Designing a minibinder for bacterial 5-formyltetrahydrofolate cyclo-ligase

The target is bacterial 5-formyltetrahydrofolate cyclo-ligase: MITKESVRTDFPDAPEGKASGKSAELVRRLDGYQEAKRIFVGPTARLQQVRINALTDGKELLVPAPGLKEGFYLLKPYEIPFKHLIYAVGYKGLVQYGRKVAAEELCRVPVGLLLTDCLAVDPAGYFVGEGKGFFDLAVAILAELHGLAPEAEAYALGEQAQIIAQEIECGIWDIRLNGFITAEGIALHNSGGHAGQRILWDLLPPKRIRKITPLWKLSMQIKDALGVAVVD

The starting minibinder is: SEEFEREAREAIRALEEDLDVEPARRFLLRLAPGPDVEWSESWLRLEELLVYNLGFEDDEEEIRKQAKEIVELLRRIIEEDRRR

Backbone model:
């Protein structure tokens, strides 16, 4: 087994550049994509074409705010000129064309499919993402807010070289991807949704909880309900 | 412009002196190119670092590790603006 820290040392950055058009096209062919009204797509350049395709295909697009600090932005399909879609699905454009989604609102239209990237993925579908569990936390927040469909699956996009032979040491935070999509096809075929994910409060630094609005709000709801502070 | 360079340098100062990335994030939101201009590699990399690499981790150690690259990108962006 190999630690996540060792993987980050060996793969310090995801491969640069945009996801291939073929990888983004394979996403469109997933049953979960065709059925979903709303999809979650990560904010990175690799996933740019996936975000553009979602809007052109009439999907509501949920993208995490920077660091999840304000939670999630929603872009609605057919409201953005086609020539501005590249801009709109980037950070600045997301703030301009998108809308911050209140926690209470996320359950109205659950996310039916989640797409992310990674530094590496192992044979079982465990992975190391950029940041310290950014995607795992986003999924847990959505699950706690009832914003995930029961069968919502999670895929990462990348390149064949990111599929490593060693098993990654994993903990409770760690999502098992349903598949890994490259220009060559879909690797890994794991079943099961992620709506059962939960926030592991004991593993989150207090500073992180205070800085992420949906976490802070949930922590205060726990305090009010149980009389026990999650954060000092 | 003068506002452009002033805000970029404030982002550099805040990061170098206080390990504070928020001025850089505000600079990105306010002064990055609009929808009709192709973004340079420097802008794209700056966005990548500020949007997800540091977003969960406003952890002083992680910011310290990336601060040099962010400052270099901001300086390149100033030079790019001067050449337009």
């Amino acid at each position: 087994m190999i630690t996540k820290e060792s993987v980050r040392t060996d793969f310090p950055d995801a491969p640069e550049g945009k996801a291939s058009g073929k990888s983004a096209e394979l996403v469109r062919r997933l049953d979960g994509y065709q059925e979903a009204k709303r999809i979650f797509v990560g904010p990175t350049a690799r996933l740019q074409q996936v975000r553009i395709n979602a809007l052109t295909d009439g999907k509501e697009l949920l993208v995490p705010a920077p660091g999840l600090k304000e939670g999630f932005y929603l872009l609605k399909p057919y409201e953005i000129p086609f020539k501005h879609l590249i801009y709109a699905v980037g950070y600045k454009g997301l703030v301009q064309y998108g809308r911050k989604v209140a926690a209470e609102e996320l359950c109205r239209v659950p996310v039916g499919l989640l797409l992310t990237d990674c530094l590496a993925v192992d044979p079982a579908g465990y992975f190391v993402g950029e940041g310290k569990g950014f995607f795992d936390l986003a999924v847990a927040i959505l699950a706690e807010l009832h914003g995930l469909a029961p069968e919502a699956e999670a895929y990462a996009l990348g390149e064949q070289a990111q599929i490593i032979a060693q098993e990654i040491e994993c903990g409770i935070w760690d999502i098992r991807l349903n598949g890994f999509i490259t220009a060559e096809g879909i690797a890994l075929h794991n079943s099961g949704g992620h709506a059962g994910q939960r926030i592991l409060w004991d593993l989150l630094p207090p500073k992180r909880i205070r800085k992420i609005t949906p976490l802070w709000k949930l922590s205060m709801q726990i305090k009010d309900a149980l009389g026990v502070a999650v954060v000092d | 412009s003068e506002e452009f360079e002033r805000e970029a340098r404030e982002a550099i100062r805040a990061l170098e002196e206080d390990l504070d990335v928020e001025p850089a994030r505000r600079f990105l939101l306010r002064l990055a190119p609009g929808p009709d201009v192709e973004w340079s590699e420097s802008w794209l990399r700056l966005e990548e670092l500020l949007v997800y690499n540091l977003g969960f981790e406003d952890d002083e150690e992680e910011i310290r590790k990336q601060a040099k690259e962010i400052v270099e990108l901001l300086r390149r962006i100033i030079e790019e603006d001067r050449r337009r």

All structures here are computed, and each change's effect is inferred from the predicted interface, not measured.

Q: What happens when Asp36Leu is made in a loop of the binder?

A: Predicted affinity decreases sharply. Asp36 hydrogen-bonds to the target's His84, which leucine's hydrocarbon side chain cannot do. The mutant has no reliable docked structure, so the lost bond is only a likely cause. The starting design remains the baseline, the best sequence so far, on which each new mutant is built.

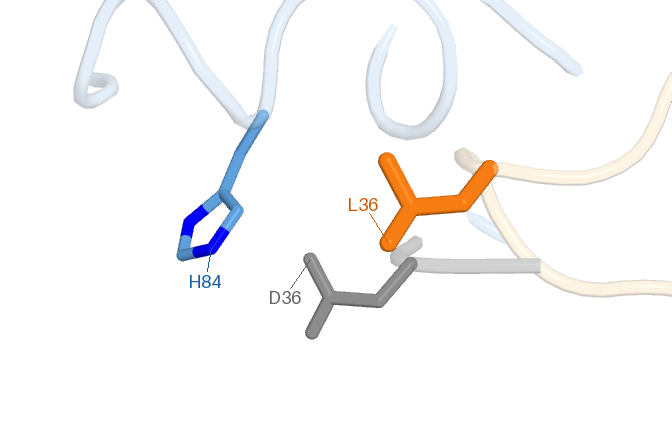
Asp36Leu beside the target's His84, with the old side chain in gray, the new in orange and target residues in blue. The close-ups each come from a single predicted structure, whose polar contacts are dashed; a bond that most other predictions lack is treated as absent in the text.

Q: What about Pro33Met, in the same loop?

A: This mutant is expected to be a much weaker binder. Pro33 only grazes the target's Tyr87 and Lys92, and with methionine the binder's placement becomes uncertain. Proline's ring restricts the backbone, so it may hold the loop in shape for its neighbors.

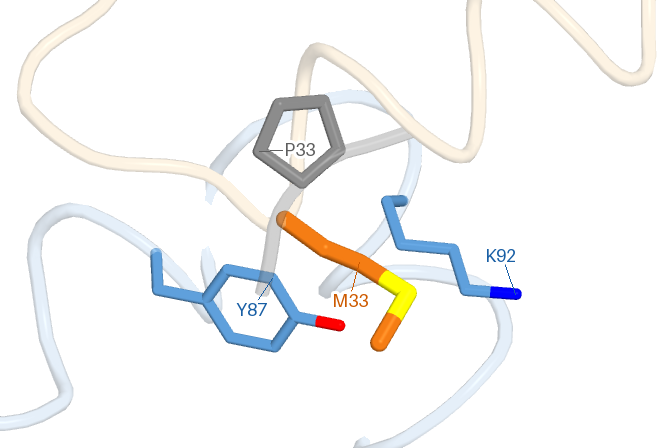
Pro33Met with the target's Tyr87 and Lys92.

Q: How does Gly34Glu, one position along, fare?

A: Predicted affinity decreases. Gly34 lightly touches the target's Tyr87, and no dependable binding mode emerges with glutamate. Glycine permits backbone angles that other residues resist, and this loop may need them.

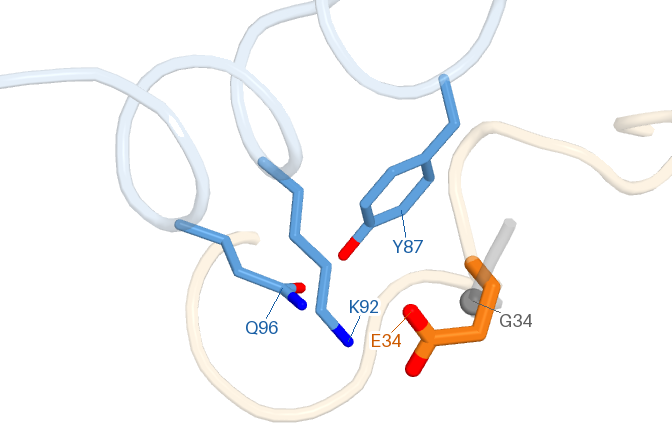
Gly34Glu overlaid on the baseline's pose, near the target's Tyr87, Lys92 and Gln96.

Q: What does the pair Pro35Leu/Val51Phe do?

A: A weaker binder is expected. Pro35, in the loop, rests against the target's His84 and Tyr87. Val51, in the binder's third helix, sits on the target's Pro66 and Tyr91 and makes a backbone hydrogen bond to Gly67. Either larger side chain could spoil a close fit, but the mutant's docking is unclear and the swaps cannot be separated.

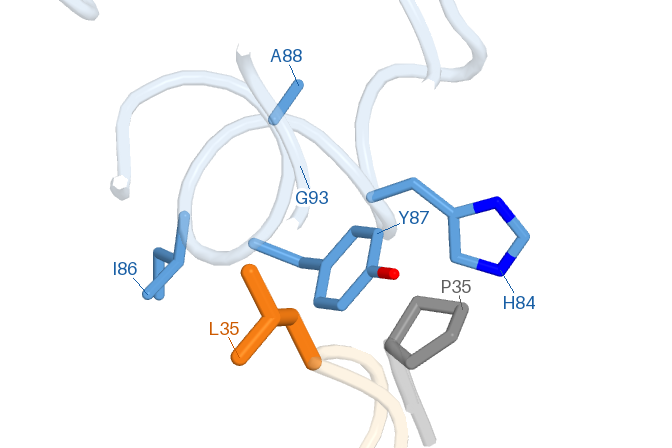
Pro35Leu superimposed on the baseline's pose, with target residues including His84 and Tyr87.

Q: And Leu31Pro, at the end of the binder's second helix?

A: Predicted affinity goes down. Leu31 just brushes the target's Lys92, and the mutant cannot be placed with confidence. Proline lacks the backbone NH that a helix uses for hydrogen bonding, so it may distort the entry to the loop.

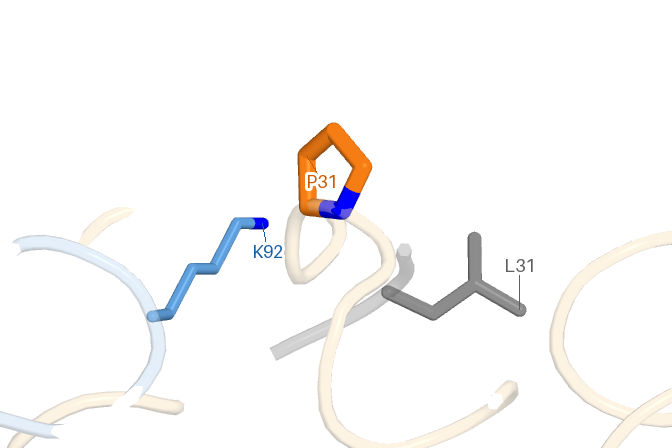
Leu31Pro laid onto the baseline's pose, beside the target's Lys92.

Q: What comes of Arg26Glu, earlier in that helix?

A: Predicted affinity increases, and this mutant becomes the baseline. Neither residue holds a steady contact with the target, so contacts do not explain the gain. Reversing the charge might suit a target surface that carries Lys69, Lys83 and Lys92.

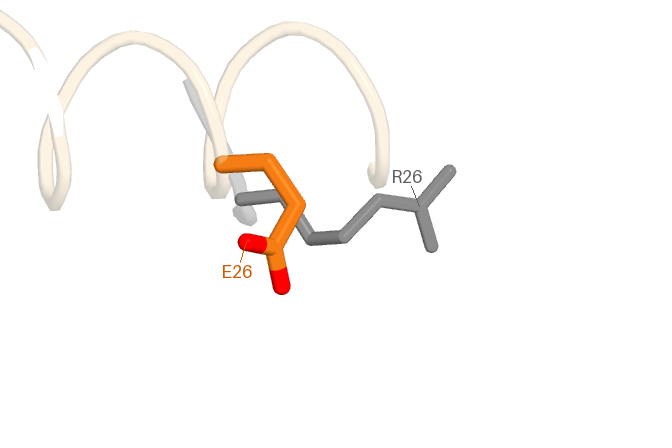
Arg26Glu, with no target residue close enough to draw.

Q: How does Arg25Lys/Tyr52Trp compare?

A: It is expected to bind more weakly than the new baseline. In the second helix, Arg25 lies near the like-charged Lys69 of the target, while Lys25 has no lasting contact. In the third, Tyr52 leans on the target's Thr44, and the bulkier tryptophan meets Pro43 and Pro64 instead.

The binder shifts, losing the salt bridge from its Glu22 to the target's Lys69 and the packing of its Leu29 on Val95 and Phe56 on Gly131. Its Glu48 gains contact with the target's Thr44, but Glu48 and Glu69 now lie near the target's acidic Glu130 and Glu16, respectively. Either swap could drive this rearrangement.

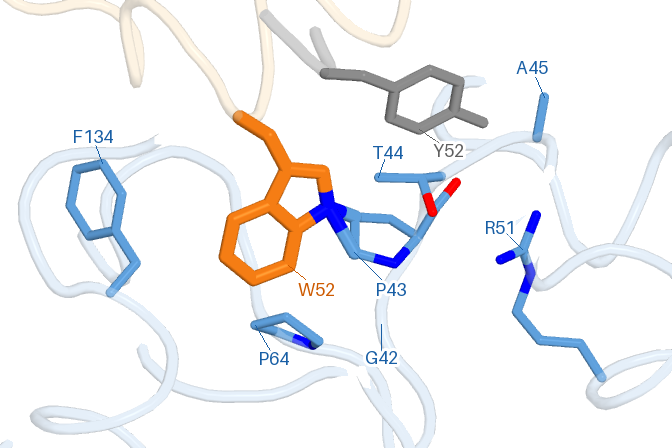
Tyr52Trp among target residues including Pro43, Thr44 and Pro64.

Q: What is the effect of Ala32Asp, in the loop after the second helix?

A: Predicted affinity drops. Ala32 hydrogen-bonds through its backbone to the target's Lys92, whereas aspartate lies against Lys92 and hydrogen-bonds to Tyr87. The binder moves: the backbones of its Leu28 and Leu31 now bond to Lys92, and its Arg45 pairs with the target's Glu130. However, Glu22 again leaves the target's Lys69 and Leu29 leaves Val95, losses that apparently outweigh the new bonds.

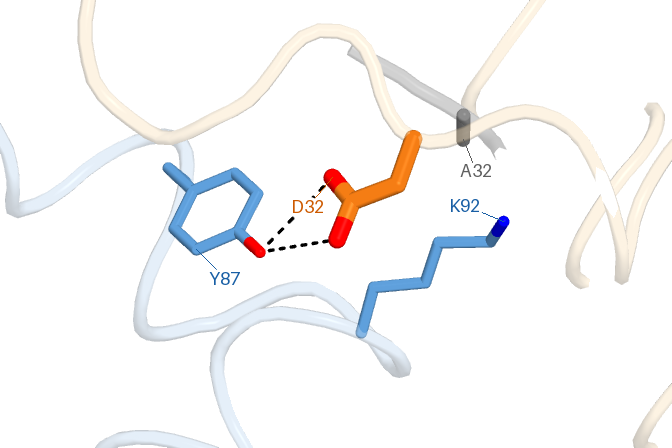
Ala32Asp with the target's Tyr87 and Lys92.

Q: What does Glu47Met do in the third helix?

A: A far weaker binder is expected. Glu47 lies against the target's Tyr91 and hydrogen-bonds to its backbone. Methionine offers similar length without the carboxylate, and the mutant finds no convincing position, which suggests that the polar tip matters.

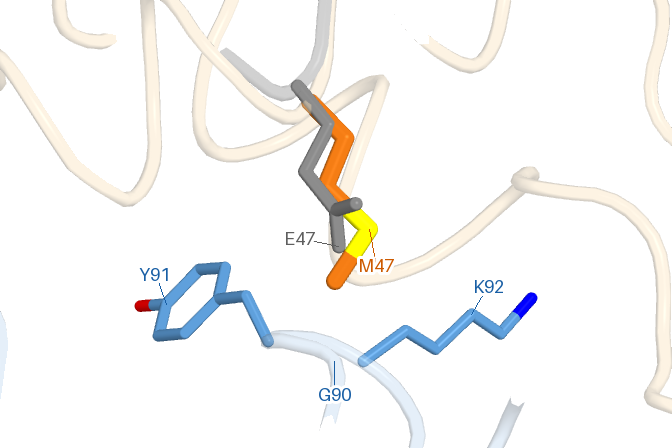
Glu47Met overlaid on the baseline's pose, by the target's Gly90, Tyr91 and Lys92.

Q: What about Asp36Ile/Glu47Ile?

A: Predicted affinity falls steeply. In this baseline, Asp36 forms a salt bridge with the target's Lys83 as well as its bond to His84. Isoleucine can make neither, nor can it replace Glu47's bond to the target's Tyr91 backbone. The complex is left unresolved, and either swap could be responsible.

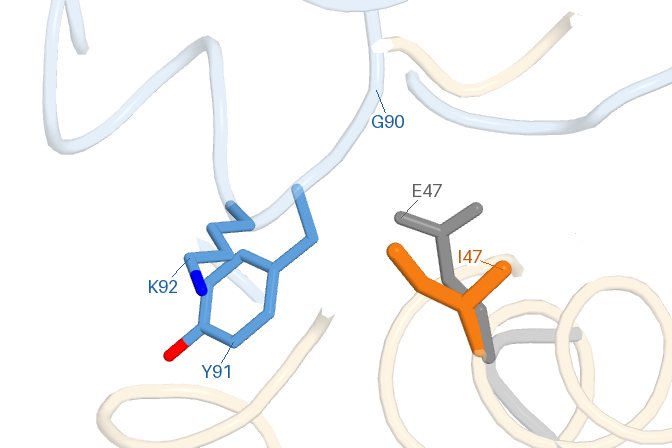
Glu47Ile placed on the baseline's pose, near the target's Gly90, Tyr91 and Lys92.

Q: How does Leu28Arg fare in the second helix?

A: The mutant is expected to be a much weaker binder. Leu28 skims the target's Tyr91 and Lys92, and no trustworthy arrangement appears with arginine. A positive charge near Lys92 may be repelled, or the leucine may support the binder's own fold.

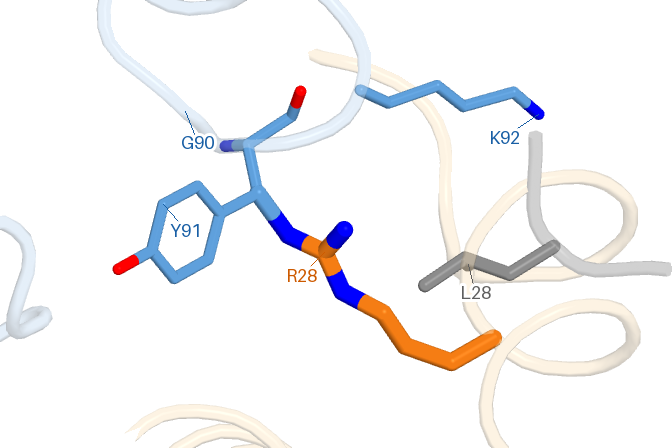
Leu28Arg with the target's Gly90, Tyr91 and Lys92.

Q: What follows from Pro35Val/Glu47Arg?

A: Predicted affinity decreases greatly. Valine replaces the ring that rests on the target's His84 and Tyr87, while arginine replaces the carboxylate at the Tyr91 backbone and puts positive charge near Lys92. Both are plausible causes, but the docking is too uncertain to show new contacts.

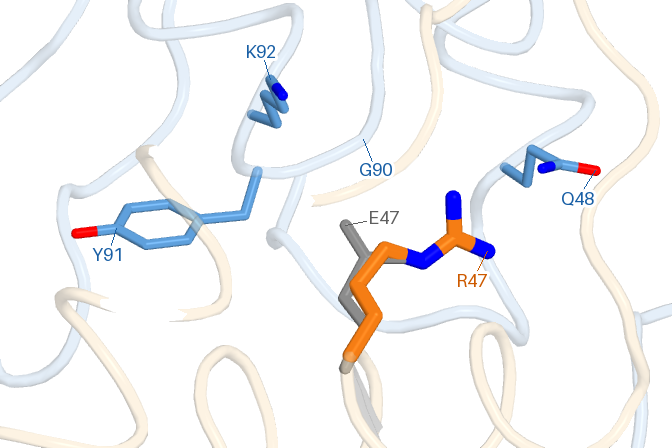
Glu47Arg superimposed on the baseline's pose, with the target's Gln48, Gly90, Tyr91 and Lys92.

Q: What happens with Glu22Asn, in the second helix?

A: A weaker binder is expected. Glu22 forms a salt bridge with the target's Lys69, while the shorter, neutral asparagine keeps no steady contact. This single swap supports the idea that the charge pair is useful.

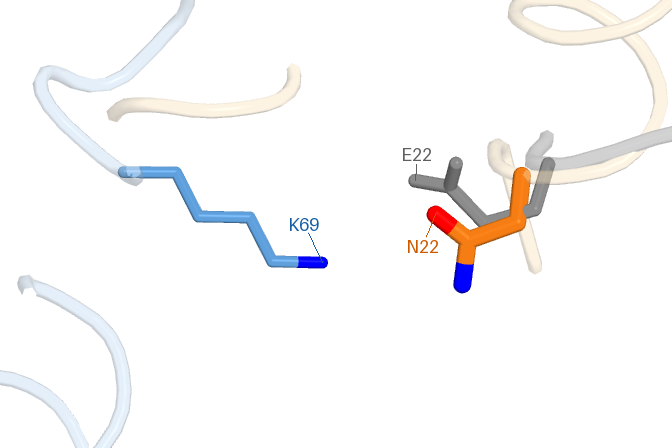
Glu22Asn beside the target's Lys69.

Q: And Asp36Glu, back in the loop?

A: Predicted affinity declines. Glutamate keeps the charge but is one carbon longer. It only glances off the target's His84, losing both that hydrogen bond and the salt bridge to Lys83. Together with the leucine mutant, this suggests that the site needs a carboxylate at aspartate's reach.

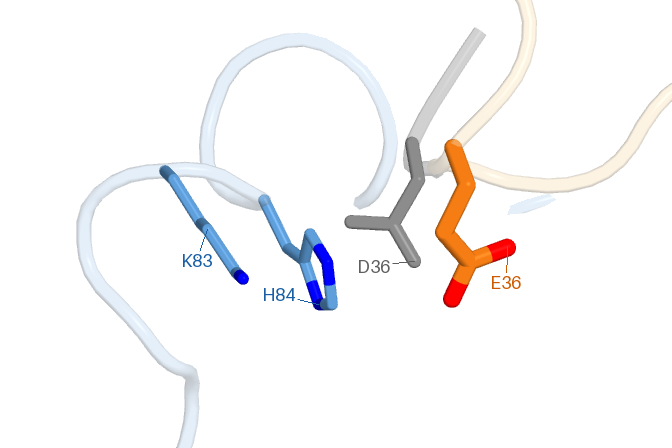
Asp36Glu with the target's Lys83 and His84.

Q: What does Gly55Gln do, late in the third helix?

A: The mutant is expected to be a stronger binder and becomes the baseline. Gly55 hardly touches the target's Gly67. Glutamine makes a backbone-to-backbone hydrogen bond with Gly67 and settles against Glu130, Gly131 and Phe134. It probably fills empty space, and may also steady the helix.

Elsewhere, the binder's Glu57 gains contact with the target's Lys69 and its Arg25 no longer sits near that like charge, though its Trp39 loses contact with the target's Tyr87.

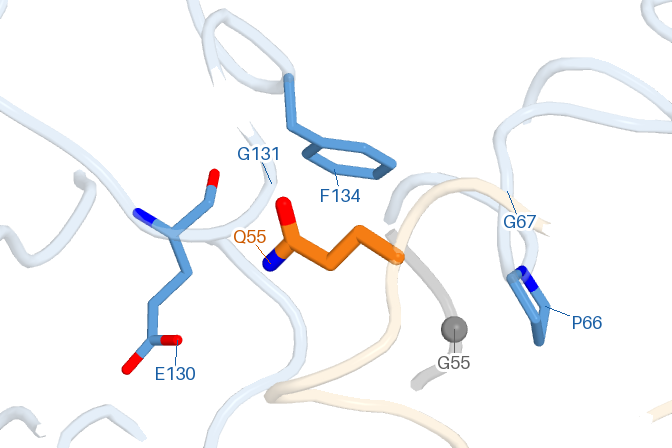
Gly55Gln with the target's Pro66, Gly67, Glu130, Gly131 and Phe134.

Q: How does Arg30Lys/Ser42Ala compare?

A: Predicted affinity decreases sharply. Arg30, in the second helix, has only a glancing contact with the target's Lys92, and Ser42, in the third, has no steady one. The mutant lacks a reliable placement, and the old contacts do not explain why.

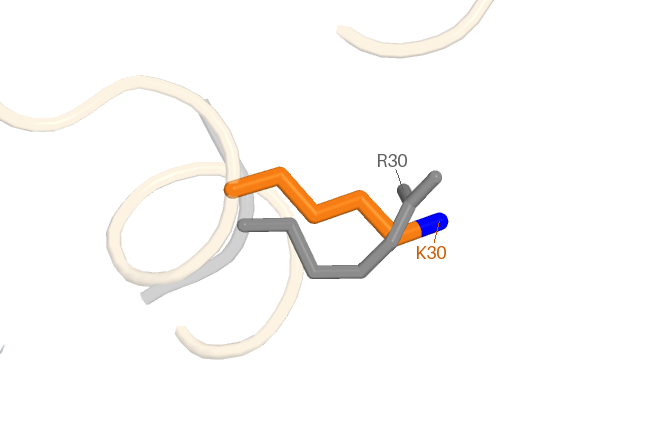
Arg30Lys, with no target residue near enough to show.

Q: What about Phe4Leu, in the binder's first helix?

A: Predicted affinity is essentially unchanged, and the baseline stays. Both side chains are hydrophobic and neither engages the target steadily, which fits a position outside the interface.

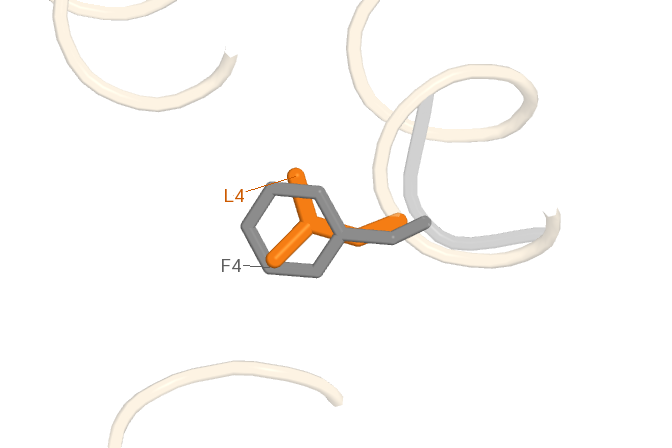
Phe4Leu, with no target residue within drawing range.

Q: What comes of Arg30Lys/Asn53Val?

A: This is expected to be a much stronger binder, and it becomes the baseline. Lys30 grazes the target's Lys92 just as arginine does. Asn53, in the third helix, brushes the target's Asp13 and Glu130, while valine has no steady contact.

The gain may instead come from a shift of the whole binder. Its Arg25 now forms a salt bridge with the target's Glu70 and a hydrogen bond with Tyr91, and its Ala32 presses against Lys92. In exchange, its Leu28 leaves the target's Tyr91 and its Tyr52 leaves Pro43 and Thr44. Arg30Lys appears in mutants with opposite outcomes, but neither it nor Asn53Val is tested alone, so the credit belongs to the pair.

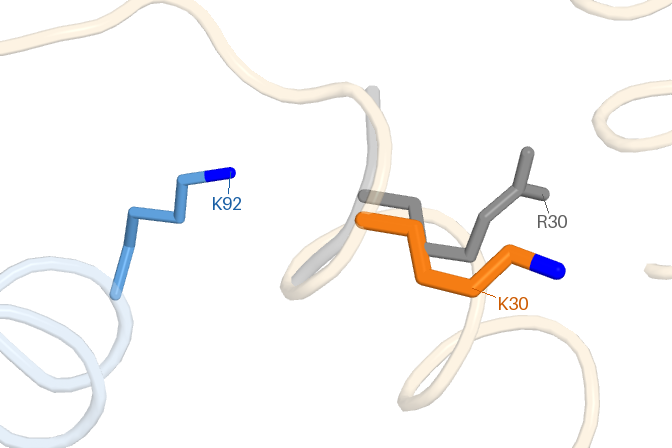
Arg30Lys beside the target's Lys92.

Q: Which design is best overall?

A: The design carrying Arg26Glu/Arg30Lys/Asn53Val/Gly55Gln has a confidently modelled interface and is expected to be a far stronger binder than the start.

Its sequence is: SEEFEREAREAIRALEEDLDVEPAREFLLKLAPGPDVEWSESWLRLEELLVYVLQFEDDEEEIRKQAKEIVELLRRIIEEDRRR

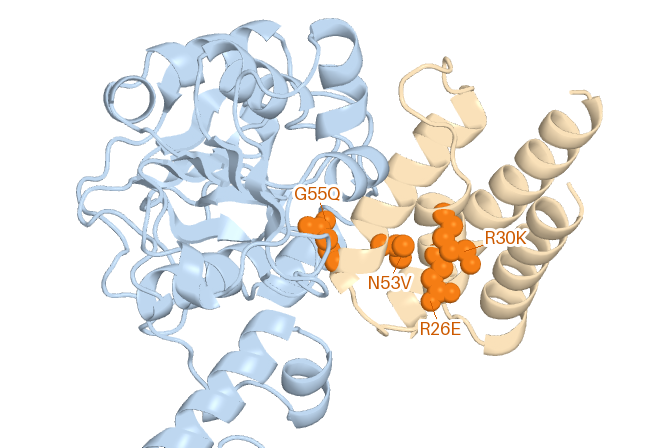
The final complex, with the target pale blue, the binder pale orange and side chains that differ from the start as orange spheres.

Q: What does this target want from a binder?

A: The predictions favor well-placed acidic side chains: aspartate at binder position 36 for the target's His84, and glutamates at 47 for the Tyr91 and Lys92 backbone and at 22 for Lys69. In the final model, the binder's Glu57, Asp58 and Asp59 also pair with the target's Arg208, Lys211 and Lys132, respectively, and its Arg25 with Glu70, though no mutant tests these pairs singly.

They also favor nonpolar packing, with the binder's Leu29, Val51 and Leu54 around the target's Tyr91, and its Pro35 and Trp39 on Tyr87. Glutamine is preferred to glycine at binder position 55, where it reaches the target's Phe134. Glu26 and the Lys30/Val53 pair are worth keeping despite having little direct contact.

The predictions argue against disturbing the binder's stretch from Leu31 to Asp36, even by lengthening that aspartate, against giving up the acids at 22 and 47, and against arginine at 28, near the target's Lys92.